Designing an antibody Fv against a bacterial S4 domain

The site on this target, an RNA-binding S4 domain-containing protein from Bacillota, posed a mixed chemical problem. It was built mostly from loops, in which flexible, positively charged lysines and arginines lay beside aromatic rings and prolines. A binder had to accommodate charged groups that are costly to pull out of water while also covering nonpolar surface.

Target sequence: MKKVKIHTPFIKLNQLLKWTNAAESGAAANHMIAEGRVKVNGQPELRKGRKIYPGDTVEVDQAESFLVE

Starting design: VH: EVQLVESGGGLVQPDGSLRLSCAVSGYTSSEDNVINWIRQTPGKGLEWVASVDDDGQTYYNPSVKGRITISRDGSKNTFYLQMNSLRAEDTAVYYCAKTEDIGGYEWFGVWGQGTLVTVSS VL: DIQLTQSPSSLSASVGDRVTITCRASKSISHSGRNFLNWYQQKPGRAPKLLIYAASTLQSGVPSRFSGSGSGTHFTLTISSLQPEDFATYYCQQSLDEIPTFGQGTKVEIK

Backbone model:
């Protein structure tokens, strides 16, 4: 599990995926989320604008996992 | 000081279309606005409709998705709400509003005067 | 979606009275010790105006007779000594979720 420090009080899910390079672009991030490839705190998340706060965990493709701090 | 002015409201028949505008003034070019459309009916109160964030990403209330589109022009000074397939329940005063924030706490800090949309035959 | 229910829907009070309005959320709107609830005042014919953010933090320029408290799913707005200019409708609003939602409003009438 990677630790990812954000410099804002929260980050939107689509922006997090772009910023961590889990997605190559905003459009790719949006598509990835809409396809159900992303979980937040263990639950599938389909909303690209989901707010991610420190303490939240994001998992992509059951492979890459981030703890946001 | 940021100011918002809505326009484009009026009377429209059911299943009709209408485009609302929100003119934004008083912001600097280094700061993109997060603009929202929020509507209010006398019986149903305030309902968030849509937003465009500082990256240009758009977000919609599921209740209006597919019928309503938010956009901004290339200057980032005017925001639009395109409303199609209008229904009686879309009758409301429509506000544009700017998101403000401190430390991750967000609120709607600057509002326009509102523009009335009436859907009736 | 997070539903907010205010109570009462309306009230009448005299100048000088202490008024308390409650807002109940269908899910907690607290995260990591932070409360994502705002209070707005709306006067007839005007757009809403922010009074309080973060449940209890007074916006600049708002009179100190306004205060907020609460956490989790229960929040209150208190007006300690009601003034004639305080007749308005008051709304709570949550900012935790992607889709912001508002309470149905509380109309405060001054006798």
């Amino acid at each position: 599990m990677k630790k990812v420090k954000i410099h804002t009080p929260f980050i939107k899910l689509n922006q997090l995926l772009k910023w961590t390079n889990a997605a190559e672009s905003g459009a790719a991030a949006n598509h990835m989320i809409a396809e159900g490839r992303v979980k937040v705190n263990g639950q599938p998340e389909l909303r690209k604008g989901r707010k991610i706060y420190p303490g939240d965990t994001v998992e992509v493709d059951q492979a890459e996992s981030f703890l946001v701090e | 000081e940021v100011q918002l002015v809505e326009s484009g409201g009026g009377l429209v028949q059911p299943d009709g279309s209408l485009r609302l505008s929100c003119a934004v003034s008083g912001y600097t070019s280094s700061e993109d606005n997060v603009i929202n459309w929020i509507r209010q009916t006398p019986g149903k109160g305030l309902e968030w409709v849509a937003s465009v964030d500082d990256d240009g990403q758009t977000y919609y209330n599921p209740s209006v998705k597919g019928r309503i589109t938010i956009s901004r022009d290339g200057s980032k000074n005017t925001f639009y709400l395109q409303m199609n397939s209008l229904r009686a329940e879309d009758t409301a005063v429509y506000y544009c509003a700017k998101t403000e924030d401190i430390g991750g706490y967000e609120w709607f800090g600057v509002w326009g005067q509102g523009t009335l949309v009436t859907v009736s035959s | 979606d997070i539903q907010l229910t205010q109570s009462p829907s309306s009230l009448s009070a005299s100048v000088g009275d202490r008024v308390t309005i409650t807002c109940r959320a269908s899910k907690s709107i607290s995260h990591s010790g932070r409360n994502f609830l705002n209070w707005y005042q709306q006067k007839p014919g005007r757009a809403p105006k922010l009074l309080i953010y973060a449940a209890s933090t007074l916006q600049s320029g708002v009179p100190s007779r306004f205060s907020g408290s609460g956490s989790g799913t229960h929040f209150t707005l208190t007006i300690s000594s009601l003034q004639p200019e305080d007749f308005a409708t008051y709304y709570c609003q949550q900012s935790l979720d992607e889709i912001p939602t508002f309470g149905q409003g509380t109309k405060v009438e001054i006798k």

Residues are numbered sequentially along each chain, not by an antibody numbering scheme. Every structure and every effect on binding described here was a computed prediction, at best a reasonable guess, and none was measured.

In the starting model, heavy-chain CDR-H2 faced the target's Lys12, Gln15, Asn30, Lys48 and Gly49, and CDR-H3 reached Phe10 and Lys51. Light-chain CDR-L1 lay against target Tyr53, while CDR-L3 ran along the stretch from Arg47 to Tyr53. Each round made one or more substitutions in the running best and was compared with it.

Round 1 combined heavy-chain G104H with light-chain L96I, and the modelled interface deteriorated. Heavy-chain Gly104, in CDR-H3, had only grazed the target's Pro9 and Phe10. Light-chain Leu96, in CDR-L3, had rested against target Tyr53 and hydrogen-bonded to it through the backbone. The variant could not be placed reliably on the target, so its new contacts were unknown, and the loss could not be assigned to either substitution. Both were dropped.

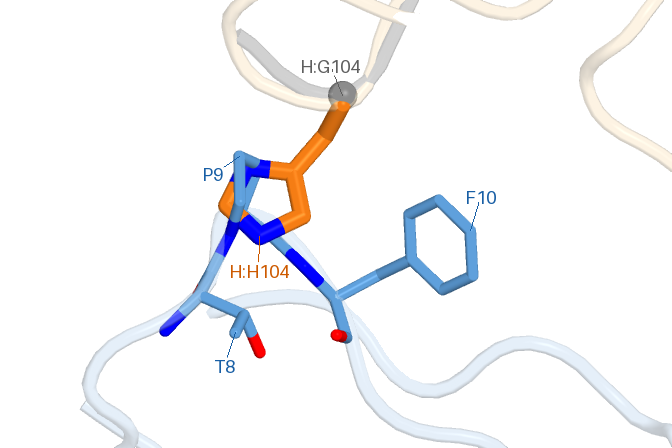
Heavy-chain G104H laid onto the earlier design's pose near target Thr8, Pro9 and Phe10, with the old side chain gray, the new one orange and target residues blue, as in all the close-ups. Here and below, any dashes link polar atoms that lie close in one sampled model; the text follows the consensus of the predictions, so the two can differ.

Round 2 tried heavy-chain G104Q alone, which was predicted to weaken binding. Glutamine offered more reach than glycine toward target Pro9 and Phe10, along with an amide capable of hydrogen bonding, but no dependable structure emerged to show what it did there. The starting design remained the running best.

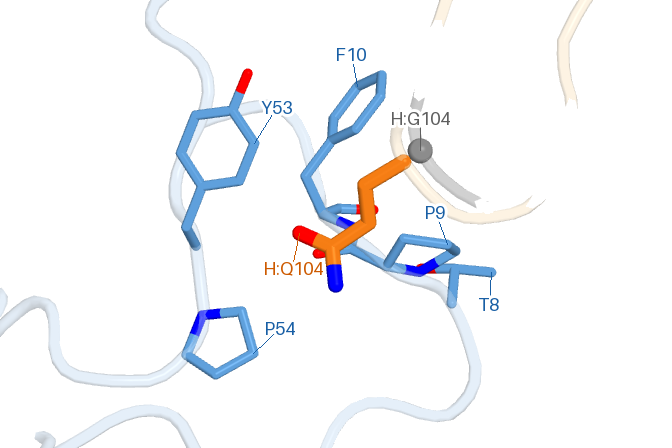
Heavy-chain G104Q laid onto the earlier design's pose, with target Thr8, Pro9, Phe10, Tyr53 and Pro54.

With light-chain L96Y in round 3, the modelled interaction got stronger. Like the leucine, the tyrosine lay against target Tyr53 and made the backbone hydrogen bond, but its broad aromatic face may have matched that ring better. The surroundings also adjusted. Light-chain His31 gave up its hydrogen bond to target Asp56 and instead settled against Pro54, bonding to its backbone. Heavy-chain Asp55 gained a salt bridge to target Lys18, while heavy-chain Tyr59 and Glu106 lost their packing with Lys12 and Phe10, respectively. The benefit may therefore have come partly from this rearrangement. L96Y was carried forward.

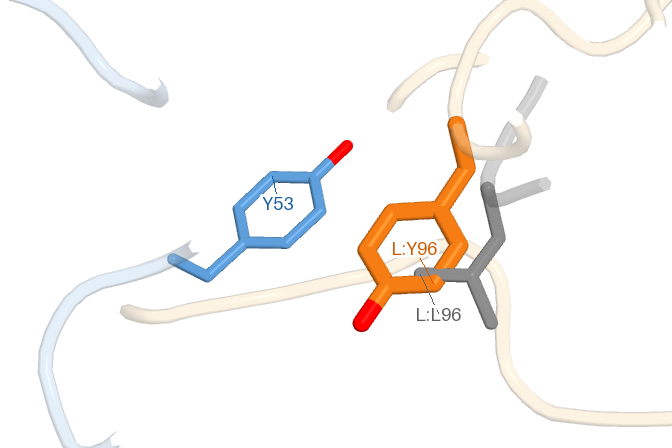
Light-chain L96Y beside target Tyr53.

Round 4 changed the same position again, with light-chain Y96H, and the modelled interface deteriorated sharply. The tyrosine had supplied both packing and a backbone hydrogen bond at target Tyr53, whereas the histidine variant had no trustworthy placement. Histidine is aromatic too, but smaller and more polar. Since leucine had also served here, the likely requirement was enough nonpolar surface, which a ring alone did not guarantee. Tyr96 stayed.

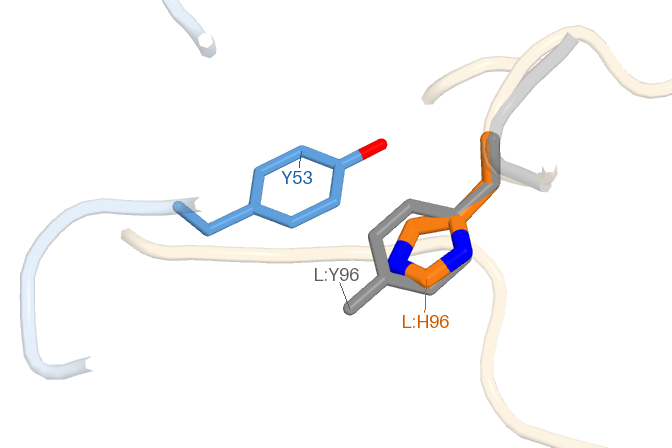
Light-chain Y96H beside target Tyr53.

In round 5, heavy-chain G104A was predicted to weaken binding greatly. Only a methyl group was added where glycine had brushed target Pro9 and Phe10, yet the complex could no longer be modelled with confidence. Alanine may have restricted the loop's backbone while offering little in return, though the contacts did not explain so large an effect. It was discarded.

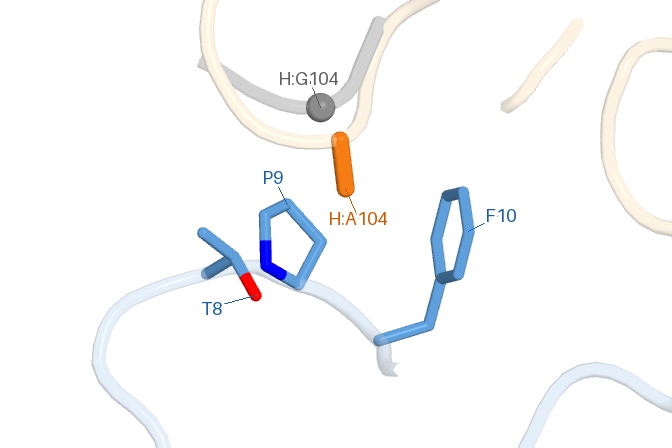
Heavy-chain G104A laid onto the earlier design's pose, near target Thr8, Pro9 and Phe10.

Round 6 introduced heavy-chain Y59D, and the modelled interaction got much weaker. In the running best, this CDR-H2 tyrosine lay over target Lys48 and Gly49 and hydrogen-bonded to Asn14. An aspartate might seem suited to a lysine-rich neighborhood, but the variant yielded no reliable pose. Glycine leaves the backbone exposed for a flat ring to rest on, and a short carboxylate probably could neither cover that surface nor reach as far. Tyr59 was retained.

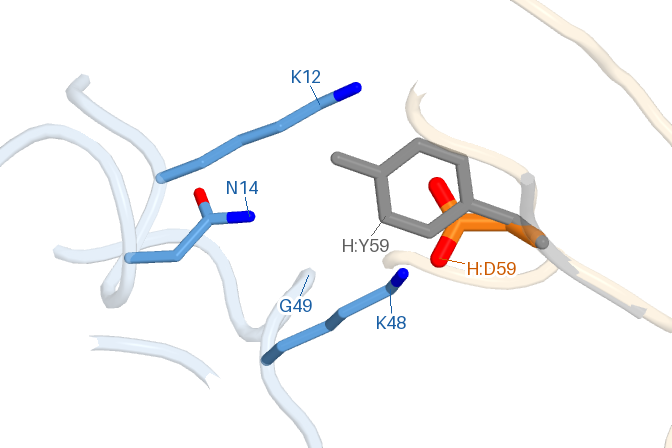
Heavy-chain Y59D laid onto the earlier design's pose, with target Lys12, Asn14, Lys48 and Gly49.

The modelled interface improved with heavy-chain G103E in round 7. This CDR-H3 position made only glancing contact with target Pro9, both before and after, so direct contacts did not account for the gain. The added negative charge may have complemented the basic site from a distance, or the loss of a glycine may have steadied the loop. Glu103 joined the running best.

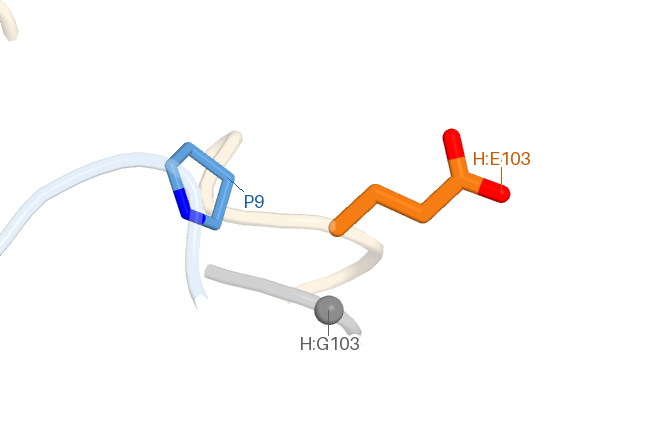
Heavy-chain G103E near target Pro9.

Round 8 paired heavy-chain D55G with light-chain F36V, and the modelled interface deteriorated badly. By then, heavy-chain Asp55 in CDR-H2 was only lightly in contact with target Gln15 and Lys18, while light-chain Phe36 in CDR-L1 leaned on Tyr53. The variant's position on the target was uncertain. Losing a negative charge near a lysine or losing aromatic cover for Tyr53 could each have mattered, and the pairing did not separate them. Neither substitution was kept.

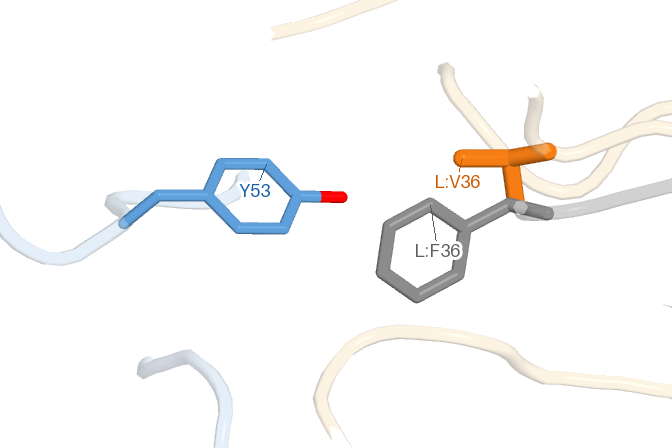
Light-chain F36V beside target Tyr53.

Heavy-chain Q57F and light-chain H31F, made together in round 9, were predicted to weaken binding substantially. Heavy-chain Gln57 had hydrogen-bonded to target Asn30 and Lys48. Light-chain His31 had lain against Tyr53 and Pro54 and bonded to the backbone of the latter. No credible pose was found for the variant. A phenylalanine side chain cannot make these hydrogen bonds, which was a plausible cause at either position, and the running best was unchanged.

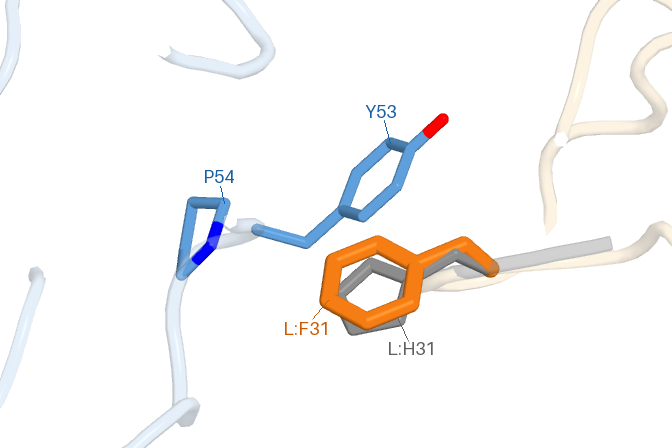
Light-chain H31F laid onto the earlier design's pose, beside target Tyr53 and Pro54.

Round 10 combined heavy-chain T58D and G104Q, and the modelled interaction got stronger. In CDR-H2, Asp58 preserved the threonine's backbone hydrogen bond to target Lys48 and added a salt bridge to the same lysine. In CDR-H3, Gln104 turned glycine's slight contact into packing against target Pro9 and Phe10, and hydrogen-bonded to the Phe10 backbone. Both were carried forward, although neither could be credited separately. G104Q alone had been unfavorable in round 2, so its effect probably depended on context, which now included light-chain Tyr96 and heavy-chain Glu103 and Asp58.

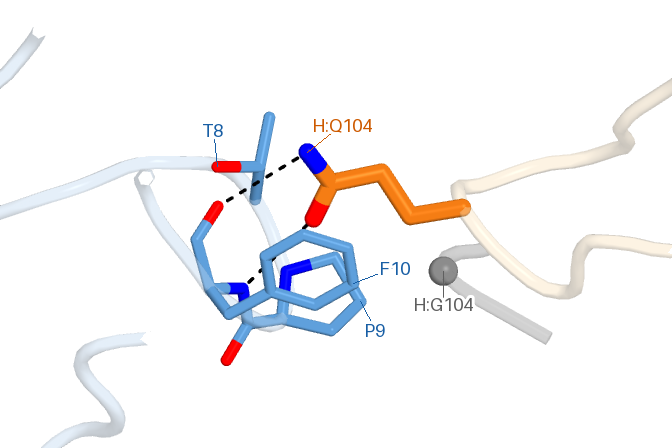
Heavy-chain G104Q with target Thr8, Pro9 and Phe10.

Light-chain F36Y in round 11 left the modelled interface essentially unchanged. Tyrosine rested against target Tyr53 just as phenylalanine had, and its hydroxyl found no new partner on the target. The shared ring appeared to do the work, and Phe36 remained.

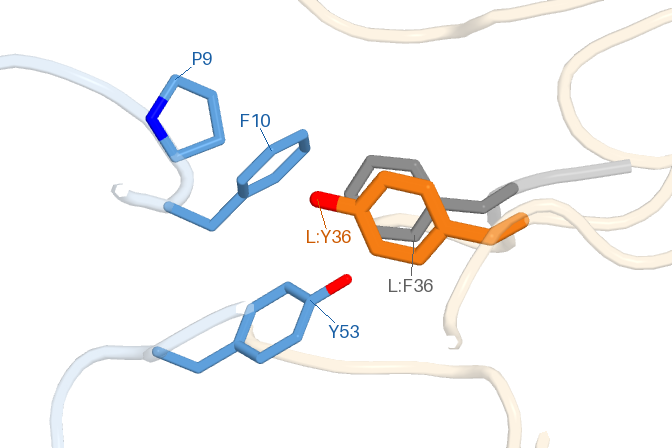
Light-chain F36Y with target Pro9, Phe10 and Tyr53.

In round 12, heavy-chain Y59L made the modelled interaction far weaker. Tyrosine had been lying against target Lys12, Lys48 and Gly49, whereas leucine held no consistent contact and the binder moved on the target. Other heavy-chain interactions went with it: the salt bridge from Asp53 to target Lys12, and the hydrogen bonds from Asp55 to Gln15 and from Gln57 to Lys48. Taken with the aspartate result, this suggested that neither charge nor hydrophobicity could replace the long, flat tyrosine, which seemed to seat the whole CDR-H2 loop. The substitution was rejected.

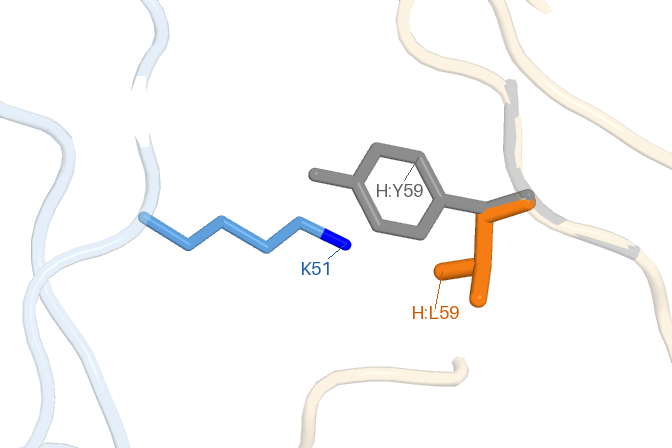
Heavy-chain Y59L, with the old binder laid onto the new pose and target Lys51 drawn.

Round 13 made heavy-chain Y59I and light-chain D97N, a pair predicted to weaken binding severely. It removed the ring lying on target Lys12, Lys48 and Gly49, and neutralized the CDR-L3 aspartate that had formed a salt bridge with Arg47. The resulting pose was too uncertain to interpret. The earlier results at heavy-chain position 59 made the isoleucine a sufficient suspect, so the cost of D97N remained unknown. Both were set aside.

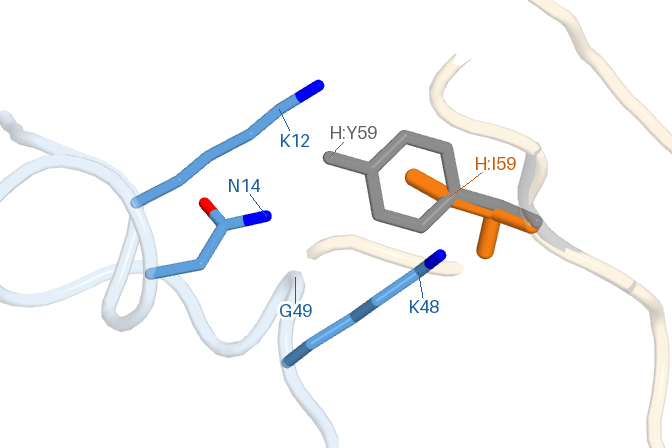
Heavy-chain Y59I laid onto the earlier design's pose, with target Lys12, Asn14, Lys48 and Gly49.

The modelled interface deteriorated markedly with heavy-chain E106P in round 14. The CDR-H3 glutamate had formed a salt bridge with target Lys51, while proline made no lasting contact. Heavy-chain Gln104 also lost its packing and hydrogen bond with target Phe10, and heavy-chain Asp55 lost its bond to Gln15. Proline both removes the charge and constrains the backbone, so the damage probably reflected a distorted loop as well as the missing ion pair. Glu106 was kept.

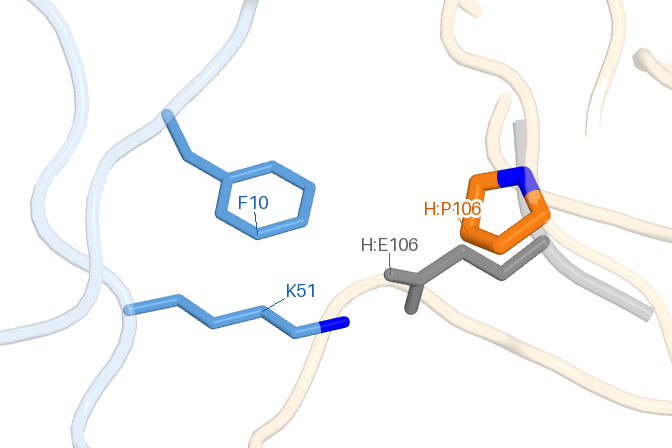
Heavy-chain E106P with target Phe10 and Lys51.

Round 15 tested light-chain E98D, which was predicted to strengthen binding. The aspartate, in CDR-L3, maintained the salt bridge to target Arg47 and the packing with Arg47 and Gly49, and now also lay against Arg50. Being one methylene shorter, it may have fitted more snugly against this loop and had less flexibility to lose on binding. This variant became the running best.

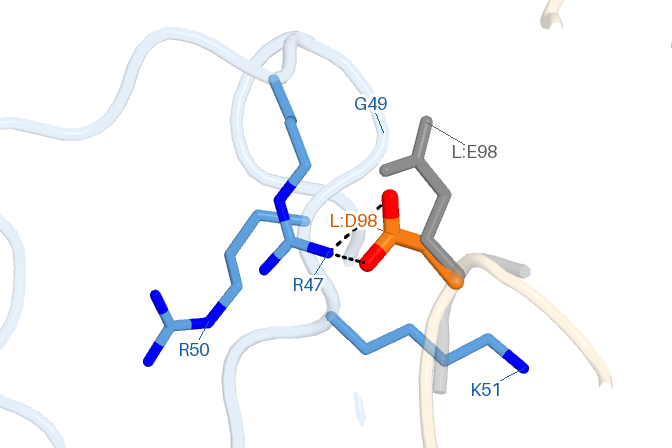
Light-chain E98D with target Arg47, Gly49, Arg50 and Lys51.

Round 16 applied light-chain F36Y to the updated design, and the modelled interaction was about as strong as before. Either ring sat against target Tyr53, again suggesting that the hydroxyl was tolerated but added little. The running best kept Phe36.

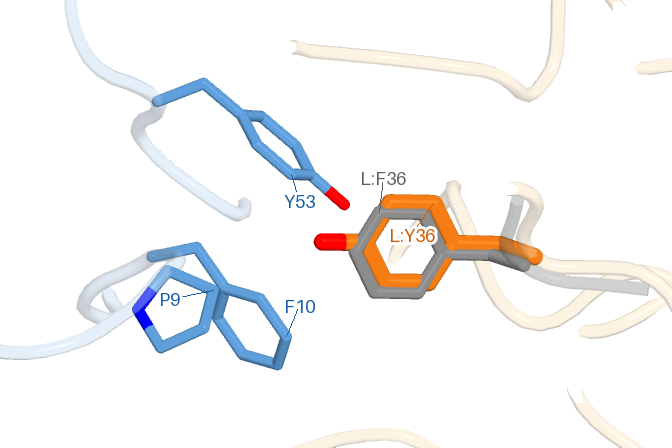
Light-chain F36Y with target Pro9, Phe10 and Tyr53.

Heavy-chain Q57V and Q104G came together in round 17, and the modelled interaction got weaker. Valine could not reproduce Gln57's hydrogen bonds to target Asn30 and Lys48, and merely skimmed those residues and Asn14. Glycine at heavy-chain position 104 gave up the packing on target Pro9 and Phe10 and the bond to the Phe10 backbone, returning to marginal contact. Either loss could have explained the result, and both glutamines were retained.

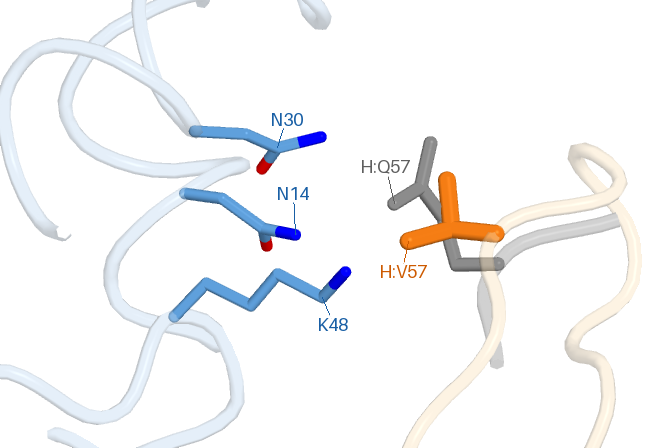
Heavy-chain Q57V with target Asn14, Asn30 and Lys48.

Round 18 joined heavy-chain Y59I with light-chain R34L, and the modelled interface deteriorated steeply. Heavy-chain Tyr59 had covered target Lys48 and Gly49, and light-chain Arg34, in CDR-L1, had rested against Pro9. The variant could not be positioned with any certainty. Because every replacement of Tyr59 had accompanied a large loss, this round said little about R34L itself. Neither was adopted.

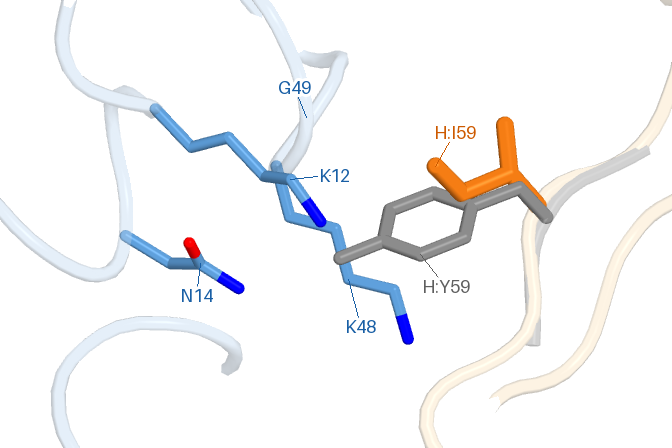
Heavy-chain Y59I laid onto the earlier design's pose, with target Lys12, Asn14, Lys48 and Gly49.

The best design overall was the one from round 15, carrying heavy-chain T58D, G103E and G104Q and light-chain L96Y and E98D. Its interface was modelled with confidence, and it was predicted to bind far more strongly than the starting design.

Final design: VH: EVQLVESGGGLVQPDGSLRLSCAVSGYTSSEDNVINWIRQTPGKGLEWVASVDDDGQDYYNPSVKGRITISRDGSKNTFYLQMNSLRAEDTAVYYCAKTEDIEQYEWFGVWGQGTLVTVSS VL: DIQLTQSPSSLSASVGDRVTITCRASKSISHSGRNFLNWYQQKPGRAPKLLIYAASTLQSGVPSRFSGSGSGTHFTLTISSLQPEDFATYYCQQSYDDIPTFGQGTKVEIK

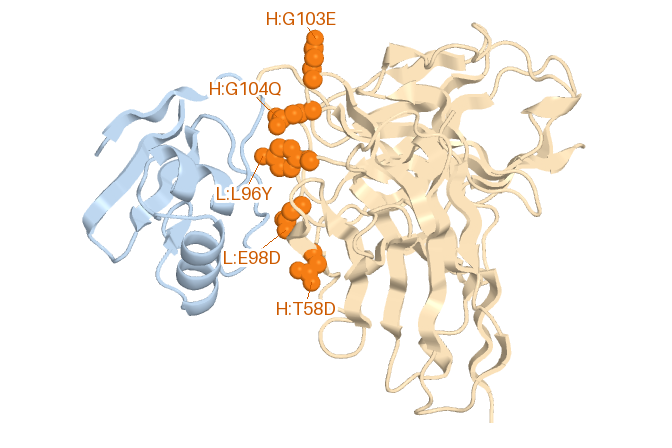
The whole final complex, with the target pale blue, the binder pale orange and the side chains that differ from the start shown as orange spheres.

The predictions favored a binder that met this target's basic residues with carboxylates and its flat surfaces with rings. Heavy-chain Asp58 paired with target Lys48, heavy-chain Glu106 with Lys51, and light-chain Asp97 and Asp98 with Arg47, with aspartate preferred over glutamate at position 98. Heavy-chain Glu103 helped without a clear partner. The best-supported requirement was tyrosine at heavy-chain position 59, over target Lys48 and Gly49. Around target Tyr53, the models preferred tyrosine at light-chain position 96 and accepted phenylalanine or tyrosine at position 36.

Hydrogen bonds completed the favored arrangement: heavy-chain Gln57 to target Asn30 and Lys48, light-chain His31 to the Pro54 backbone, and the backbones of light-chain Ser95 and Tyr96 to Lys51 and Tyr53. Heavy-chain Gln104 suited target Pro9 and Phe10, but only in the later designs. The predictions argued against aspartate or aliphatic residues at heavy-chain position 59, alanine at 104, proline at 106 and histidine at light-chain position 96. They also discouraged nonpolar replacements for heavy-chain Gln57 and light-chain His31, though that evidence came only from paired substitutions.